# Substitutions in a nanobody against a Caldimonas DUF3892 protein

The target is a DUF3892 domain-containing protein from Caldimonas.

Target sequence: MKEYEITCVTLAEGGTGHEHITHIGNLRGKWQLDLDTAISRIHQQLELFYTVDRHTGEHQYLRIVREEGKRPHLRVRAGGRWKDTLLELPPCNEHCALL

Starting nanobody, numbered sequentially along the chain: EVQLLESGGGLVQAGDSLRLSCAASGRTSDIQAMGWFRQAPGKEREFVAAINWRGGSTYYADSVKGRFTISRDNAKNTVYLQMNSLKPEDTAIYYCAAALLFVEELVGNPEEYDYWGQGTQVTVSS

The two are predicted to dock like this:
């Protein structure tokens, strides 16, 4: 199964929460992927997406979250805890090609 | 929104066999792995076996390799643990668990599992 590092996210205009992330991507790799496609690839066990903990180097994986009243979205979970890591990433930019 | 129903526990003698079952219901299409953990009195919960739900790959703790076999029945959304050559040290509460994300190198970590059964007691007397 292929694993990809996420270093940027794109939020919907005016959005501040995980449910407002519309794309995940990698600035160095110059790519981004729409949320629904990312969710589908995770669900089908085709791909995994992770962030790297800057202190330990540990891969921390994005998981599908299903919450009442919200669209399915992605969030980092590590050590049994949900993290705000994705909301702390810089936005993806115009050089990130949609895949 | 996955429910896990365990069955098959009991009291047996050393050397006996026992088969545990765990039936999954609810949003089972979201399950990527199922497994078994056990917890003996005074000990931490430990990994026993797991199966990748779609691919069928199996994983075992060293302490049970060659004696225990995990299998699945996709039509019944059920996973089984066949336990052969049971020893007194296999005495524990056995928990079924289901994961919504399969990461091979993390399969033995209980925090990777999203849903848990209530547990079934297995007691192996000498």
């Amino acid at each position: 199964m292929k694993e990809y590092e996420i270093t940027c996210v794109t939020l919907a205009e005016g959005g501040t929460g995980h449910e407002h992330i519309t794309h995940i991507g990698n600035l160095r790799g110059k790519w981004q992927l729409d949320l629904d496609t990312a969710i589908s690839r995770i669900h089908q066990q085709l791909e995994l997406f992770y962030t790297v903990d800057r202190h330990t180097g540990e891969h921390q994986y994005l998981r599908i979250v299903r919450e009442e009243g919200k669209r399915p979205h992605l969030r980092v979970r590590a050590g049994g805890r949900w993290k705000d890591t994705l909301l702390e990433l810089p936005p993806c930019n115009e050089h990130c090609a949609l895949l | 929104e996955v429910q896990l129903l365990e069955s098959g526990g009991g009291l047996v003698q050393a050397g006996d066999s026992l088969r545990l079952s765990c039936a999954a219901s609810g949003r089972t299409s979201d399950i990527q792995a199922m497994g078994w953990f056990r917890q003996a009195p005074g000990k931490e919960r430990e990994f026993v076996a797991a199966i990748n739900w779609r691919g069928g790959s199996t994983y075992y703790a060293d302490s049970v390799k060659g004696r225990f076999t995990i299998s699945r029945d996709n039509a019944k959304n059920t996973v089984y643990l066949q336990m052969n050559s049971l020893k007194p040290e296999d005495t524990a509460i056995y928990y079924c668990a289901a994961a919504l994300l399969f990461v091979e190198e993390l399969v033995g970590n209980p925090e990777e599992y999203d849903y848990w059964g209530q547990g079934t007691q297995v007691t192996v007397s000498s």

All structures and binding outcomes here are computed predictions, untested by experiment.

## 1. V103→I

My read on V103→I is that it probably makes no real difference to predicted affinity. In the binder's CDR3, V103 rests against target Y61, and the slightly larger isoleucine does the same. Binder E112 loses its backbone hydrogen bond to target R63, and binder D114 its salt bridge to that arginine, with no evident net cost. The starting design remains the running best.

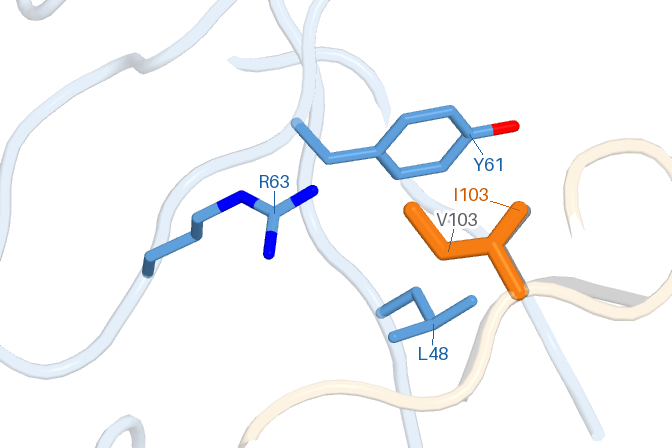
V103→I beside target L48, Y61 and R63, with the old side chain gray, the new one orange and target residues blue. Throughout, dashed lines are the polar contacts of just the one model drawn; a bond that most other predictions lack is treated as absent in the text.

## 2. D30→Y and L101→I

If D30→Y and L101→I are made, binding is predicted to be far poorer. D30 in CDR1 hydrogen-bonds to target H43 and forms a salt bridge with R66, while L101 in CDR3 nestles against target L48, Y61 and R63. The variant has no reliable modelled placement. Losing the charge or moving the side chain's branch point could each be responsible.

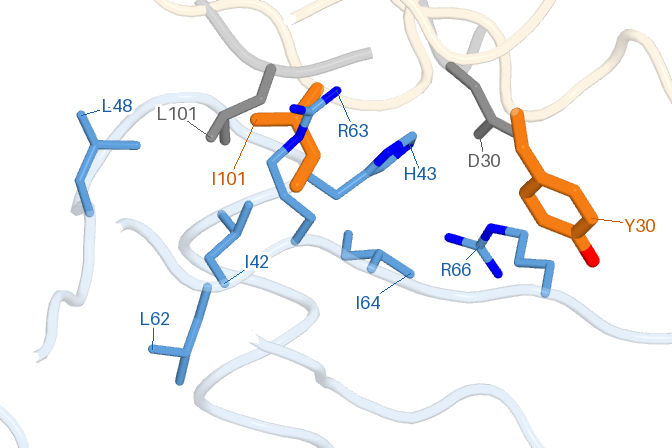
D30→Y and L101→I among target residues including H43, L48, R63 and R66.

## 3. S29→K

Set against the running best, the S29→K variant is a much weaker predicted binder. S29 in CDR1 makes a backbone hydrogen bond with target H43, and with lysine the complex becomes uncertain. That bond alone does not explain the loss, though a long, positive side chain may fit poorly here.

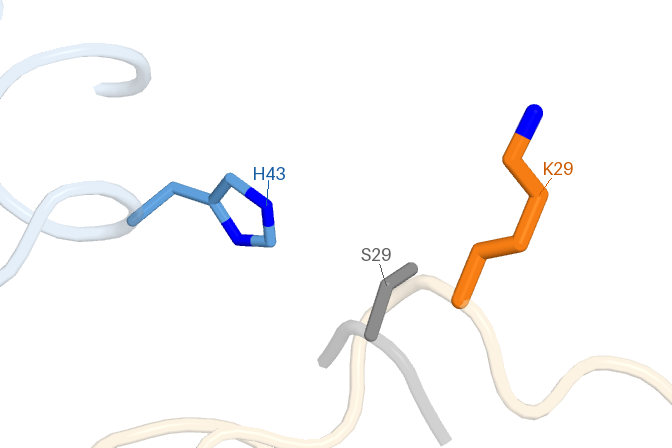
S29→K next to target H43.

## 4. L106→V

L106→V seems to diminish predicted affinity. L106 in CDR3 lies against target Y61, whereas valine keeps no steady contact, probably because it is too short to reach the ring. Binder D30 also loses its hydrogen bond to target H43, and binder E111 its contact with target G80.

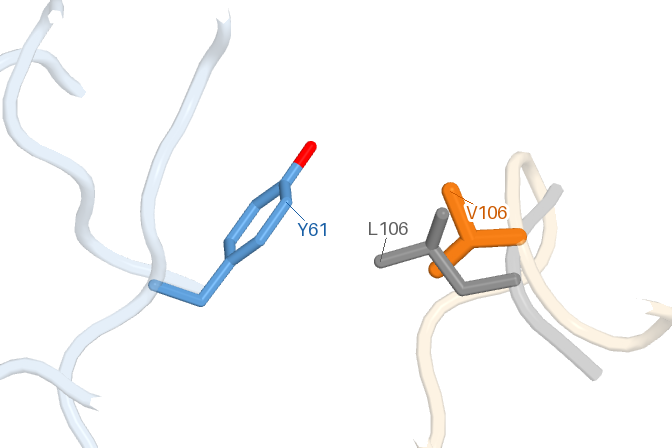
L106→V beside target Y61.

## 5. L101→D and F102→K

The variant with L101→D and F102→K behaves as a severely compromised binder in the prediction, with no dependable bound arrangement. Aspartate puts a charge where leucine meets target L48, Y61 and R63, and burying it would probably be costly. Binder F102 only grazes target M1, Q45 and L48, but its replacement may contribute too.

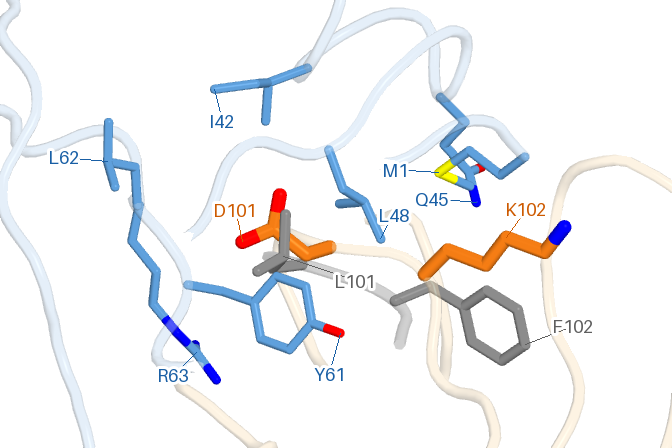
L101→D and F102→K overlaid on the earlier design's pose, near target M1, Q45, L48, Y61 and R63.

## 6. Q32→L and E111→N

The Q32→L, E111→N variant looks like a large step backward in modelled binding. Q32 in CDR1 hydrogen-bonds to the backbone of target I42 and leans on Q45. E111 in CDR3 makes a backbone hydrogen bond with target R77 and covers G79 and G80. Leucine's side chain cannot hydrogen-bond, and asparagine is shorter than glutamate and neutral, so either could explain why no convincing complex emerges.

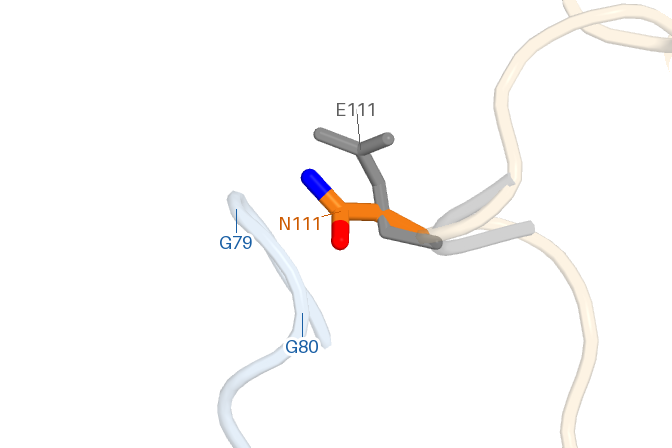
E111→N beside target G79 and G80.

## 7. E112→G

I read E112→G as a probable large loss in predicted affinity. E112 in CDR3 holds target R63 through both a salt bridge and a backbone hydrogen bond. Glycine removes the carboxylate and may loosen the loop, leaving the binder's position unresolved. Because this substitution stands alone, it points directly to the value of E112.

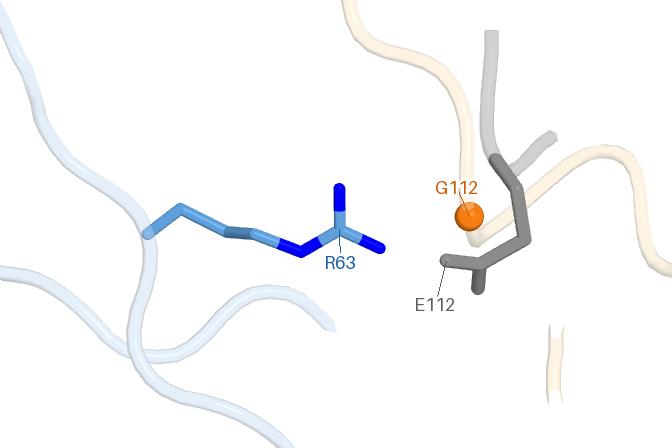
E112→G next to target R63.

## 8. N52→Y and D114→Y

With N52→Y and D114→Y, binding is expected to be much poorer. N52 in CDR2 hydrogen-bonds to target Q45, and D114 in CDR3 forms salt bridges with target R63 and R77. The variant cannot be placed with confidence. Bulky rings may crowd either site, and tyrosine cannot supply aspartate's charge.

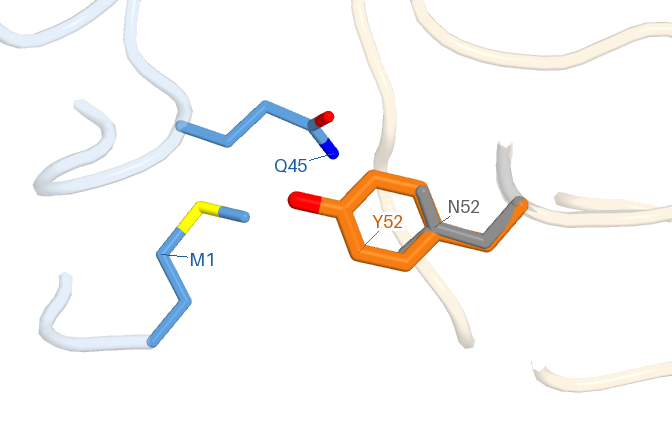
N52→Y overlaid on the earlier design's pose, near target M1 and Q45.

## 9. N52→S and E112→L

Compared with the running best, the N52→S, E112→L variant is a far weaker computed binder, with no settled orientation. Serine may fall short of target Q45, and leucine cannot form a salt bridge with target R63. The result agrees with E112→G, although the serine's share is unknown.

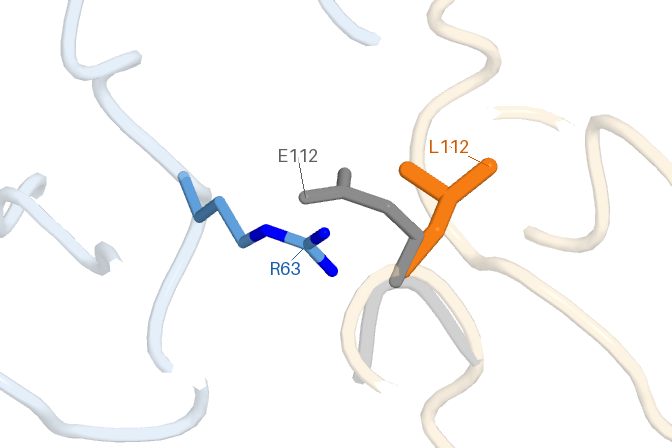
E112→L superimposed on the earlier design's pose, beside target R63.

## 10. L101→Q and E112→Q

Together, L101→Q and E112→Q seem to cut predicted affinity sharply, and no trustworthy complex results. The first brings a polar amide to the position facing target L48 and Y61. The second keeps roughly glutamate's shape but drops the charge that pairs with target R63. Either could account for the loss.

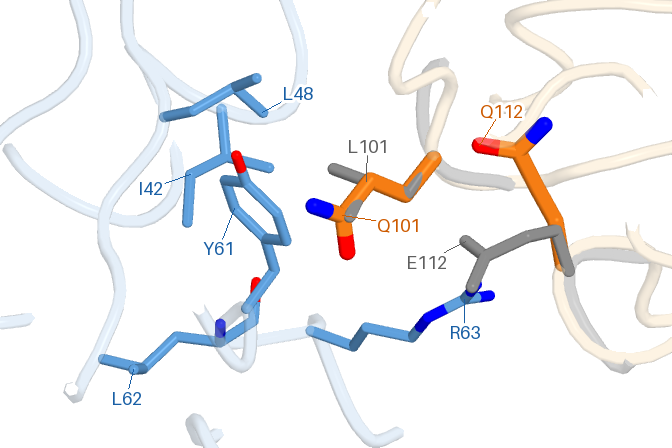
L101→Q and E112→Q on the earlier design's pose, with target residues including L48, Y61 and R63.

## 11. D114→E

Variant D114→E behaves as an improved binder in the prediction. Aspartate forms salt bridges with target R63 and R77, whereas glutamate keeps the bridge to R63 and lies against R77 instead. Binder E111 loses its contact with target G80. The extra methylene may let the acid sit more comfortably by the arginines, though the contacts show no obvious gain. This variant becomes the running best.

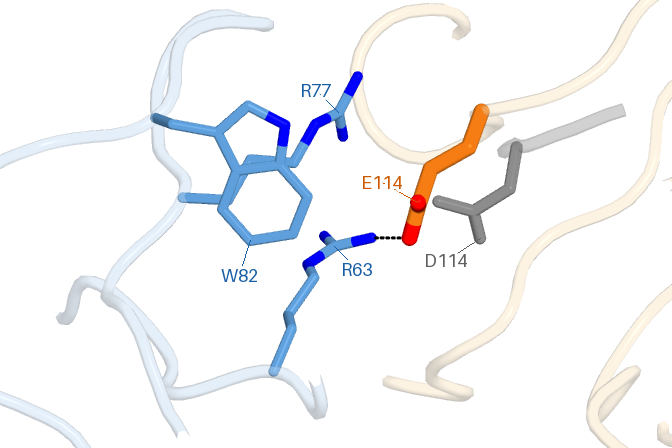
D114→E with target R63, R77 and W82.

## 12. Q32→E and F102→N

The Q32→E, F102→N variant looks like a major setback for predicted binding, and its placement is uncertain. Glutamate lacks the amide that binder Q32 probably uses to donate a hydrogen bond to the backbone of target I42. Asparagine removes the ring of binder F102, which might support the shape of CDR3. The two effects cannot be separated.

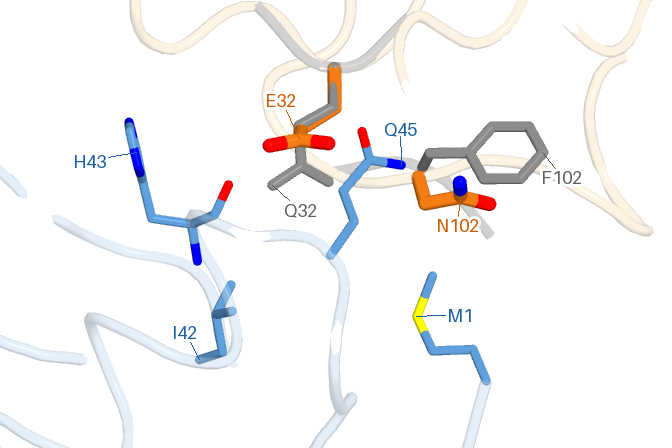
Q32→E and F102→N overlaid on the earlier design's pose, near target M1, I42, H43 and Q45.

## 13. G55→S and L100→E

My read on G55→S with L100→E is a probable gain in predicted affinity. Position 55 in CDR2 has no steady target contact before or after. L100 in CDR3 has none either, and glutamate only brushes target I64, so the contacts do not explain the gain. Added negative charge might suit this arginine-rich site, but neither substitution is tested alone. Both join E114 in the running best.

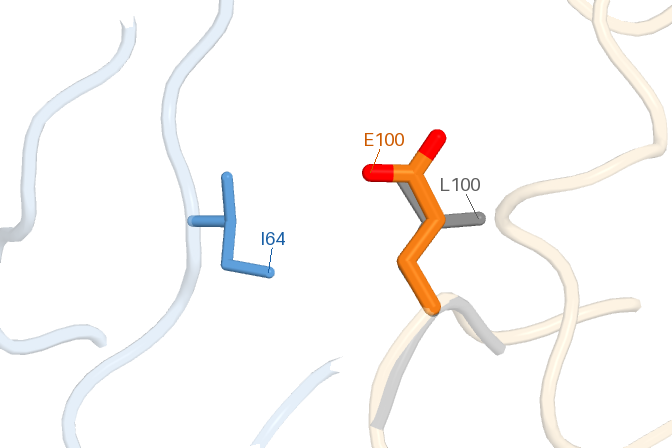
L100→E near target I64.

## 14. L101→I and V103→F

If L101→I and V103→F are made, modelled binding is likely to be far poorer. Both original CDR3 residues touch target Y61, and the variant finds no clear fit. Isoleucine at 101 has now appeared in two large losses, suggesting that leucine's shape matters, but it has company both times. Phenylalanine may also be too large at 103, where isoleucine is tolerated.

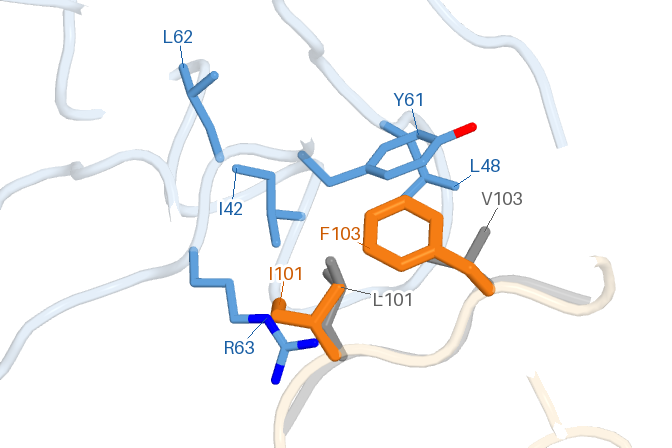
L101→I and V103→F on the earlier design's pose, with target residues including L48, Y61 and R63.

## 15. R27→Q and R54→L

Set against the running best, the R27→Q, R54→L variant is a stronger predicted binder. R27 in CDR1 lies against target R66, while glutamine makes no lasting contact. R54 in CDR2 touches target Q44 and Q45, and leucine keeps only Q45. Removing positive charge, particularly beside target R66, plausibly eases repulsion, though either substitution could drive the gain. Both are carried forward.

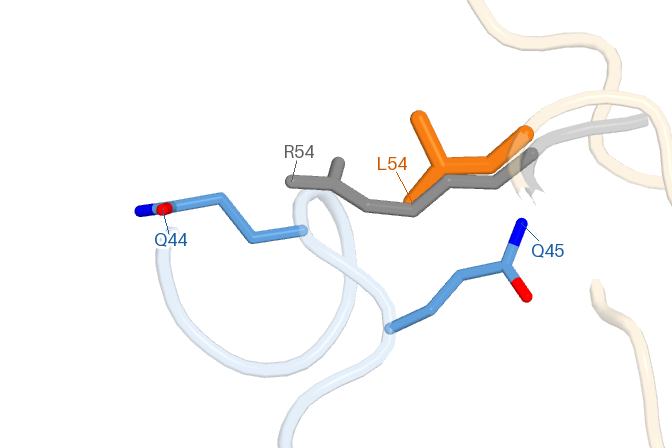
R54→L beside target Q44 and Q45.

## 16. D30→W and V103→E

D30→W with V103→E seems to diminish predicted affinity greatly, leaving no credible bound structure. Tryptophan removes the carboxylate at the position that engages target H43 and R66. Glutamate puts a charge where valine now meets target L48 and Y61, near the acidic target E3. Both are plausible liabilities, and neither is kept.

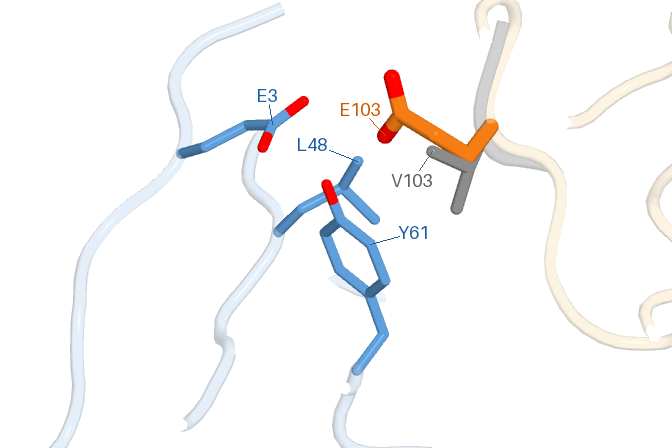
V103→E superimposed on the earlier design's pose, near target E3, L48 and Y61.

## What this target wants from a binder

The best design overall carries R27→Q, R54→L, G55→S, L100→E and D114→E. It is predicted to bind far better than the starting nanobody, and its interface is modelled with confidence.

Final sequence: EVQLLESGGGLVQAGDSLRLSCAASGQTSDIQAMGWFRQAPGKEREFVAAINWLSGSTYYADSVKGRFTISRDNAKNTVYLQMNSLKPEDTAIYYCAAAELFVEELVGNPEEYEYWGQGTQVTVSS

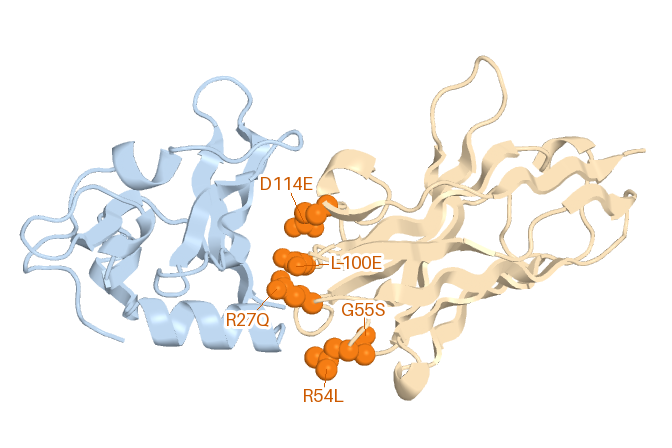
The final complex, with the target pale blue, the binder pale orange and side chains that differ from the start as orange spheres.

The predictions favor aliphatic CDR3 side chains over the target's strand residues L48 and Y61: leucine at 101 and 106, and valine or isoleucine at 103. They also favor acids facing the target's arginines, with binder E112 and E114 pairing with R63 and binder D30 with R66. At 114, glutamate does better than aspartate.

Hydrogen bonds complete the modelled interface, linking binder D30 to target H43, Q32 to the target I42 backbone, N52 to target Q45 and E111 to target R77. A less positive binder is favored overall, although that evidence comes mostly from paired substitutions.

The predictions argue most directly against lysine at binder position 29, shortening L106 to valine and stripping E112 of its side chain. Paired variants also caution against polar or charged residues at 101 to 103, bulky aromatics at 30, 52, 103 or 114, and replacing the amide of Q32.